Scientist: The site features a loop tryptophan with a glutamate right beside it. The target is an EF-1-gamma C-terminal domain-containing protein from Entamoeba, and the binder is a nanobody, numbered sequentially along its chain.

Target: MTEQEKVATETAEAEAPKVEFNLESWKRLYCNSEITESIPWFFEHFDSEHFTIWFSKYNTPVEMPQRFMVNNLVGGTIQRLDSLSRNGFGSILIFGEQSPYEIEALWVFTGHELPKEFTDCADTECYDTRKMDLNNEADKVIIKEFLAWEGDFGGRKNPDGRLFK

Starting binder: QVQLVESGGALVQPGGSLRLSCAASGFTLSSATMRWYRQAPGKEREWVAGIGGLLGTISYEDSVEGRFTISRDDARNTVYLQMNSLKPEDTAVYYCAAVRIRSSGYPQFYWGQGTQVTVSS

Colleague: Those are the target's Trp149 and Glu150. The binder's CDR3 lies against the first, its CDR2 backbone hydrogen-bonds to the second, and its framework meets target Lys157 and Asn158. All structures and binding effects here are computed, not measured.

Scientist: Binder Thr57, in CDR2, rests against target Gly151. Is T57R affinity-enhancing, affinity-reducing or affinity-neutral?

Colleague: Sharply affinity-reducing, by prediction. Arginine still meets Gly151, and the backbone of binder Gly56 gains a hydrogen bond to target Glu150, so the contacts don't explain the drop. The starting design remains the baseline, which changes only when a variant improves on it.

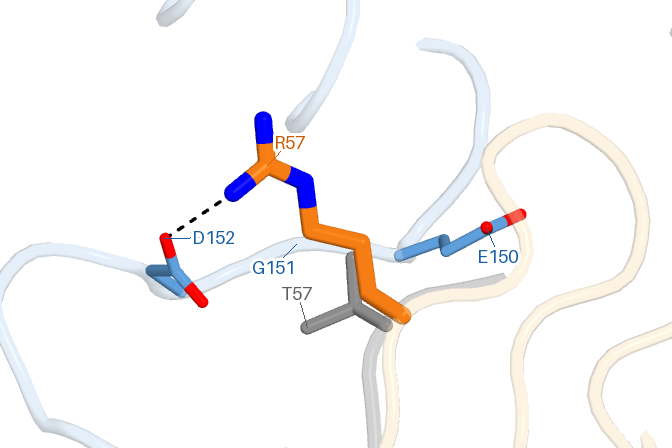
T57R near target Glu150, Gly151 and Asp152, with the old side chain gray, the new one orange and target residues blue. Here and below, any dashes link polar atoms that lie close in one sampled model; the text follows the consensus of the predictions, so the two can differ.

Scientist: Binder Gly53 and Leu54 both hydrogen-bond to target Glu150 through their backbones, and the leucine lies against the target's helical Ile35, Thr36 and Ile39. What do G53R and L54V together do to complex formation?

Colleague: It is predicted to be strongly disfavoured, and no reliable pose emerges. Arginine may crowd the loop, or valine may fall short of the helix, but the edits can't be separated.

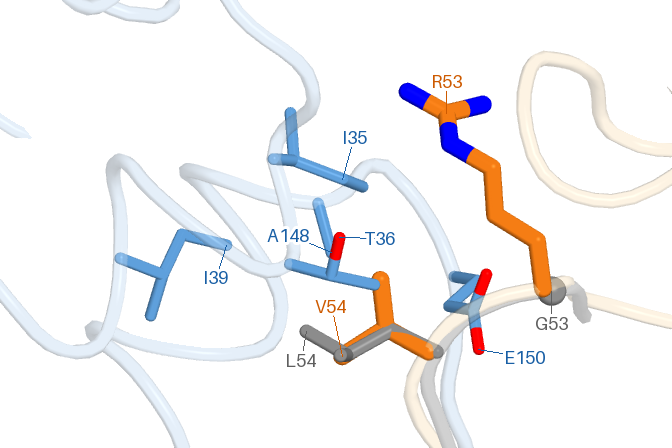
G53R and L54V with target Ile35, Thr36, Ile39 and Glu150.

Scientist: Val99, in CDR3, only grazes target Trp149. Will V99K let the binder engage more strongly?

Colleague: No, less strongly in the model. Lysine lies along Trp149 and hydrogen-bonds to the backbone of target Pro159, but that may not repay the cost of drawing its charge out of water.

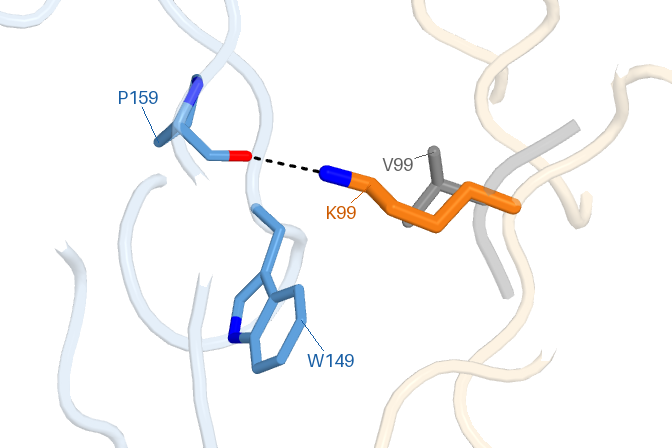
V99K beside target Trp149 and Pro159.

Scientist: In CDR3, Arg102 forms a salt bridge with target Glu34, and Gly105 pairs backbones with target Leu163. True or false: R102H with G105F costs some binding.

Colleague: False; predicted binding is retained. Histidine touches target Cys31 and hydrogen-bonds to its backbone, while phenylalanine keeps the backbone pairing and reaches target Lys165. Gains may offset losses, and the baseline stays.

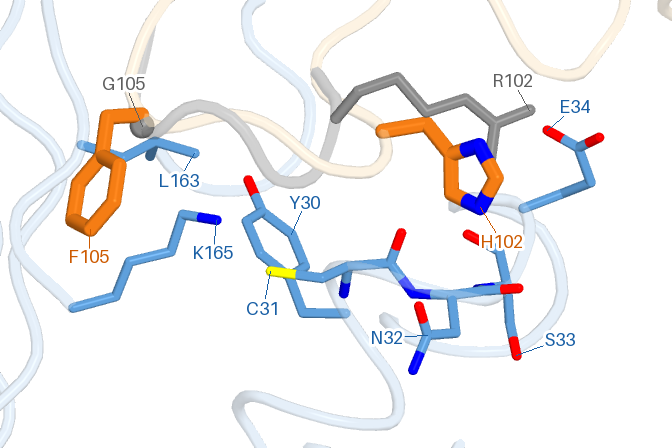
R102H and G105F with target Cys31, Glu34, Leu163 and Lys165.

Scientist: Binder Thr57 touches target Gly151, and Ser104 in CDR3 brushes target Lys165. Would T57V with S104D make a stronger or weaker candidate?

Colleague: Much weaker, the prediction suggests. With no dependable pose, there are no contacts to show whether losing the threonine hydroxyl or adding a charge is responsible.

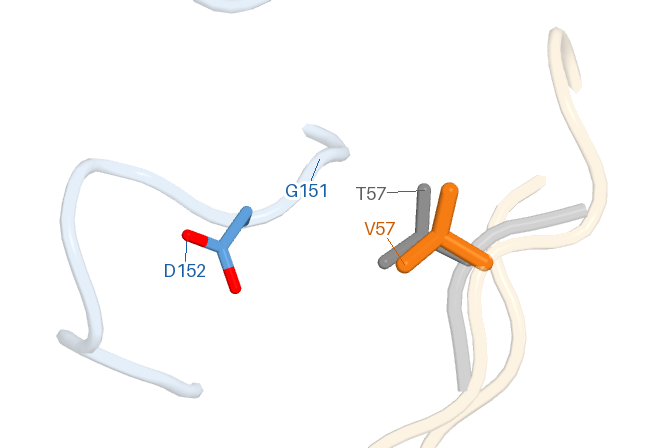
T57V, laid onto the earlier design's pose, near target Gly151 and Asp152.

Scientist: Ser103, in CDR3, hydrogen-bonds through its backbone to target Lys165. How would you categorise S103E?

Colleague: Affinity-neutral, as modelled, so it isn't kept. Glutamate makes the same bond, probably because a backbone contact here depends little on the side chain.

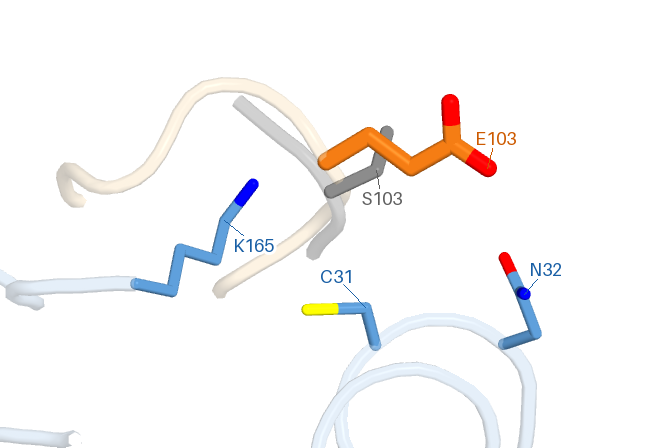
S103E near target Cys31, Asn32 and Lys165.

Scientist: Binder Leu54 sits against target Ile35, Thr36 and Ile39. Predict the effect of L54Y on complex formation.

Colleague: It is predicted to be favoured. Tyrosine keeps those contacts and the backbone bond to target Glu150, and also reaches target Lys144. Its larger ring probably covers more of this helical, partly hydrophobic surface. L54Y joins the baseline.

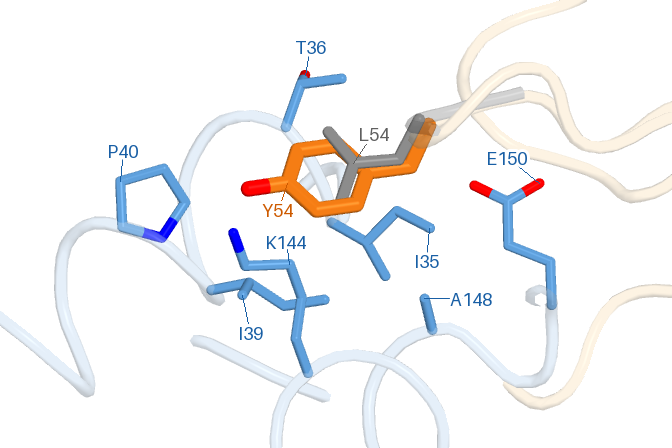
L54Y among target Ile35, Thr36, Ile39, Lys144 and Glu150.

Scientist: Binder Arg102 now only skims target Cys31, Leu163 and Lys165, while Pro107 in CDR3 rests on target Trp149 and Gly161. Will R102V with P107K engage the target more strongly?

Colleague: No, far less strongly, by prediction. Valine finds no lasting partner, while lysine meets Trp149 and hydrogen-bonds to the backbone of target Pro159. The pose shifts, parting binder Ser31 from target Glu34 and binder Ile101 from target Tyr30. As with V99K, lysine may be costly beside Trp149, though this pair doesn't isolate it.

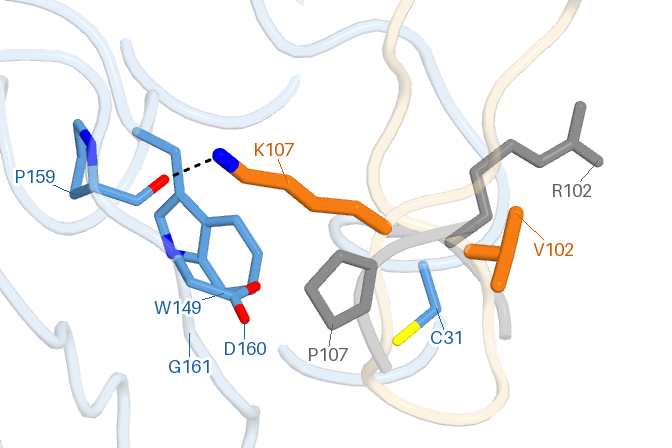
R102V and P107K with target Cys31, Trp149, Pro159 and Gly161.

Scientist: Binder Ile101 contacts target Tyr30, Trp149 and Leu163, and binder Pro107 still sits on Trp149 and Gly161. True or false: I101V with P107D costs some binding.

Colleague: False; it gains predicted binding. Valine keeps Tyr30 and Trp149, and aspartate has no stable contact. Elsewhere, binder Val99 settles on Trp149, binder Tyr37 hydrogen-bonds to target Asn158, and the backbone of binder Thr57 to target Glu150, although the backbone pairing with Leu163 goes. The benefit may come from this wider adjustment. Both edits enter the baseline.

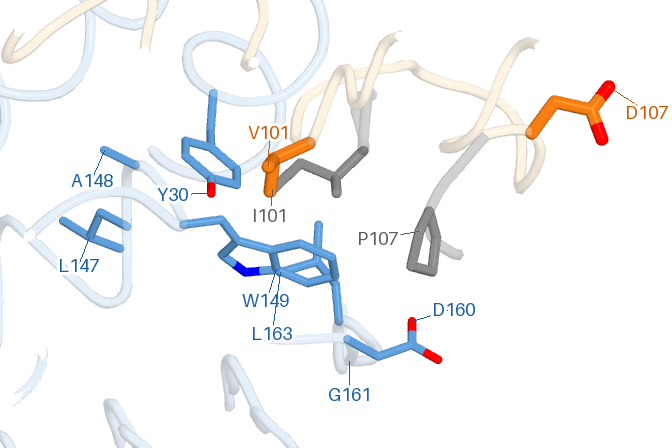
I101V and P107D with target Tyr30, Trp149, Gly161 and Leu163.

Scientist: Binder Thr57 now contacts target Glu150 and Gly151, while binder Ser103 hardly reaches target Lys165. Is T57R with S103K a stronger or weaker candidate?

Colleague: Weaker, it seems from the model. Arginine keeps both partners and adds a salt bridge to target Asp152, lysine only grazes target Cys31 and Leu163, and binder Val101 loses target Tyr30. A new salt bridge evidently doesn't guarantee a gain.

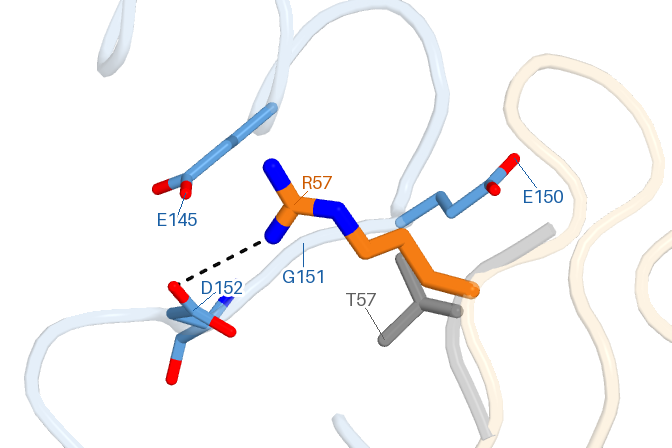
T57R near target Glu145, Glu150, Gly151 and Asp152.

Scientist: Binder Gly53 bonds to target Glu150 through its backbone, and Arg100 in CDR3 currently has no settled contact. Categorise G53A with R100F.

Colleague: Affinity-enhancing, as computed, and both join the baseline. Alanine keeps the bond, and phenylalanine has no consistent partner either. However, binder Tyr54 reaches target Ala148, binder Thr57 adds a side-chain hydrogen bond to Glu150, and binder Trp47 replaces binder Tyr37 in bonding to target Asn158. The effect looks indirect, perhaps through loop shape, and neither edit can take sole credit.

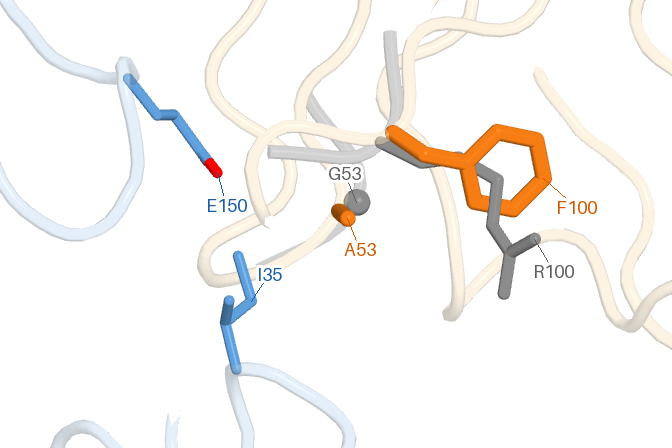
G53A and R100F with target Ile35 and Glu150.

Scientist: Gly56, in CDR2, has a backbone bond to target Glu150. Binder Arg102 now lies across target Tyr30, Cys31 and Ser33, bonding to that serine's backbone and forming a salt bridge with target Glu34. How do G56S and R102E affect complex formation?

Colleague: It is predicted to be heavily disfavoured. Neither new residue holds a contact, and the pose moves. Serine may distort a turn suited to glycine, or Glu34 may repel the new glutamate.

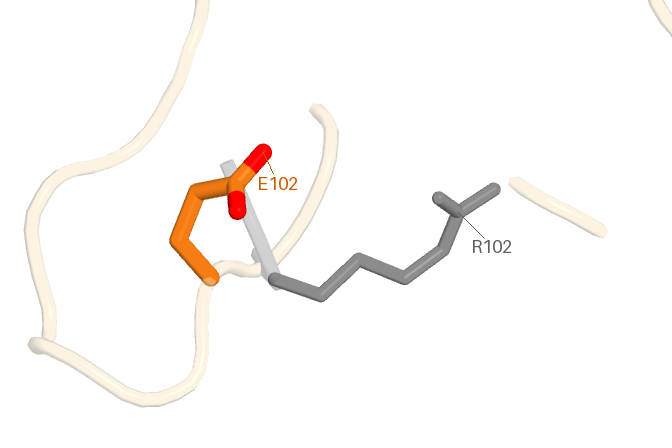
R102E, with the old binder laid onto the new pose and no target residue close enough to draw.

Scientist: Binder Arg35, in CDR1, hydrogen-bonds to target Asn158 and the backbone of Pro159, while binder Val101 touches target Ala148 and Trp149. Will R35Y with V101L engage more strongly?

Colleague: No, less strongly in the prediction. Leucine keeps valine's partners, but tyrosine scarcely reaches Asn158. Losing arginine's hydrogen bonds is a plausible cause, though the larger leucine could contribute.

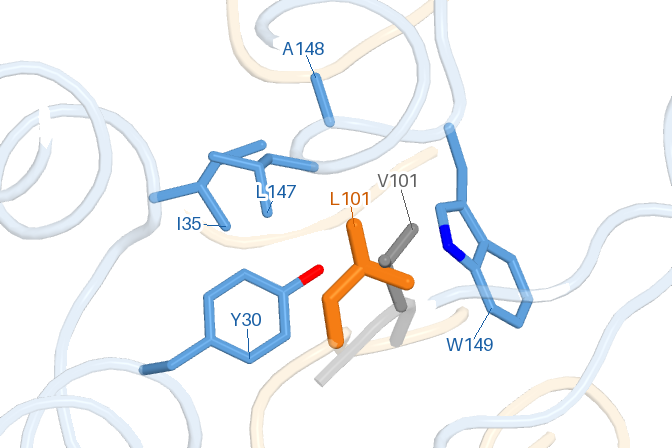
V101L near target Tyr30, Ile35, Ala148 and Trp149.

Scientist: Back to binder Arg102 and its salt bridge with target Glu34. True or false: R102Q alone costs some binding.

Colleague: False; modelled binding holds about level. Glutamine gives up the bridge but keeps target Tyr30, Cys31 and the bond to the Ser33 backbone, and adds target Ile35. The positive charge seems dispensable. The baseline is unchanged.

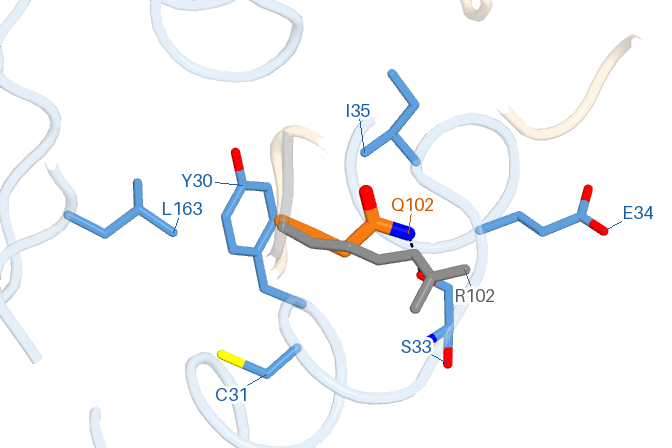
R102Q among target Tyr30, Cys31, Ser33, Glu34 and Ile35.

Scientist: Binder Thr57 bonds to target Glu150 through both backbone and hydroxyl, and touches target Gly151. Would the T57H variant be stronger or weaker?

Colleague: Neither; it is predicted to be equivalent, so threonine stays. Histidine keeps the backbone bond and the packing, and its side chain bonds to target Asp152 instead, apparently an even trade.

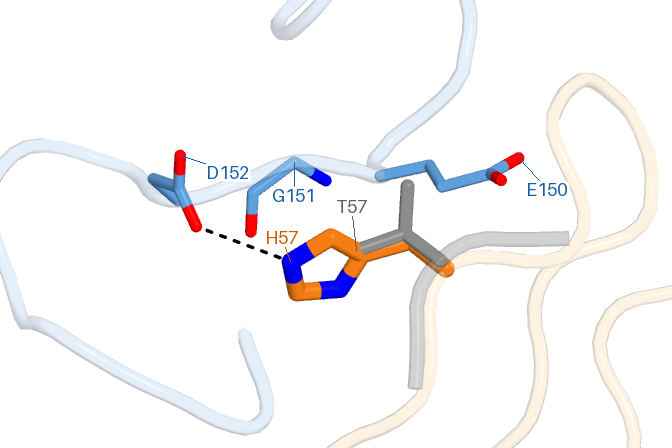
T57H beside target Glu150, Gly151 and Asp152.

Scientist: Binder Tyr54 spans target Ile35, Thr36, Ile39, Lys144 and Ala148, while binder Ser104 just brushes target Lys165. Which category fits Y54N with S104T?

Colleague: Strongly affinity-reducing, by prediction. Asparagine retains only Ile35 and the backbone bond to target Glu150, and threonine stays as marginal as serine. Despite the paired edit, the likeliest reading is that a small polar side chain leaves the helical surface uncovered.

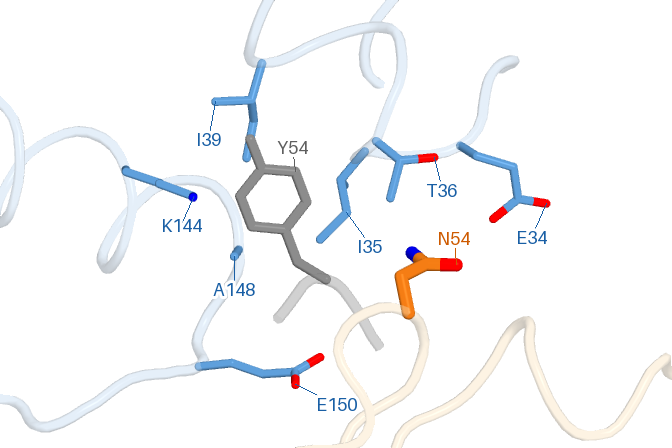
Y54N with target Ile35, Thr36, Ile39, Lys144 and Ala148.

Scientist: Binder Arg102 stretches over target Tyr30, Cys31, Ser33 and Glu34. Predict what R102S does to complex formation.

Colleague: It is predicted to leave it essentially unaffected, and arginine stays. Serine just touches Tyr30 and hydrogen-bonds to its backbone, suggesting that arginine's longer reach brings little net benefit.

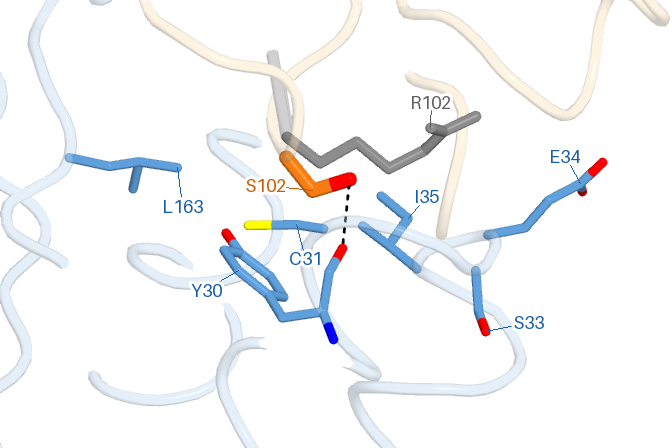
R102S near target Tyr30, Cys31, Ser33 and Glu34.

Scientist: Gln108, in CDR3, leans on target Trp149. Will Q108F let the binder engage more strongly?

Colleague: No, it is expected to engage less strongly. Phenylalanine touches Trp149 and target Arg162, but binder Val101 loses target Ala148, and binder Arg35 comes near the like charge of target Arg67. The ring may be accommodated at its neighbours' expense.

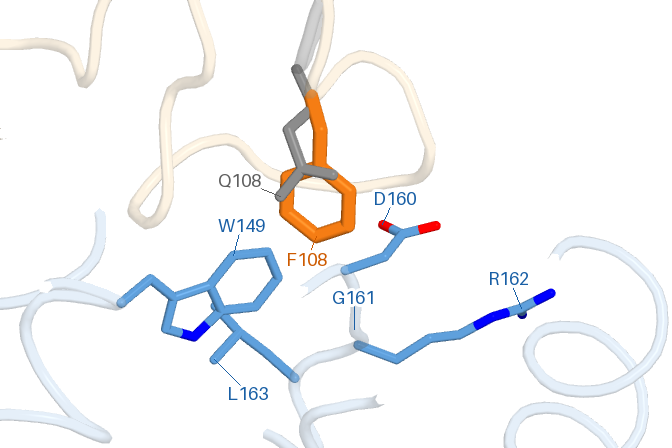
Q108F with target Trp149, Gly161 and Arg162.

Scientist: Which design comes out best overall?

Colleague: The baseline carrying G53A, L54Y, R100F, I101V and P107D. It has a confidently modelled interface and is predicted to bind far better than the start.

Final binder: QVQLVESGGALVQPGGSLRLSCAASGFTLSSATMRWYRQAPGKEREWVAGIGAYLGTISYEDSVEGRFTISRDDARNTVYLQMNSLKPEDTAVYYCAAVFVRSSGYDQFYWGQGTQVTVSS

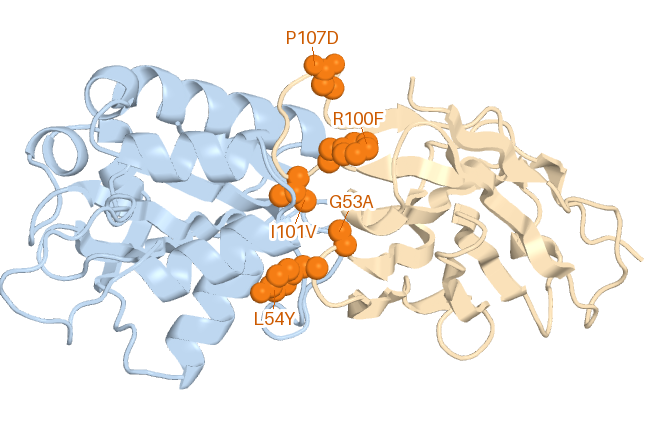
The whole final complex, with the target pale blue, the binder pale orange and side chains that differ from the start as orange spheres.

Scientist: So what does this target want from a binder?

Colleague: The predictions favour a large aromatic side chain at binder position 54, covering the target's helical surface from Ile35 and Ile39 across to Lys144 and Ala148. That tyrosine is the only gain traced to a single edit. Around it, the backbone of binder residues 53 to 57 holds target Glu150, with small residues at 53 and 56 and threonine or histidine at 57.

They also favour modest side chains against target Trp149, such as binder Val101 and Gln108. Binder Arg35 and Trp47 supply hydrogen bonds to target Asn158, and binder Asp62 and Glu65 pair with target Lys157, though no variant tests the framework positions. Binder position 102 accepts arginine, glutamine or serine.

On the binder, the predictions argue against arginine at 57, lysine at 99 and phenylalanine at 108. Less certainly, because the edits come in pairs, they discourage shrinking 54, replacing Arg35 or Gly56, and placing arginine at 53, glutamate at 102 or lysine at 107.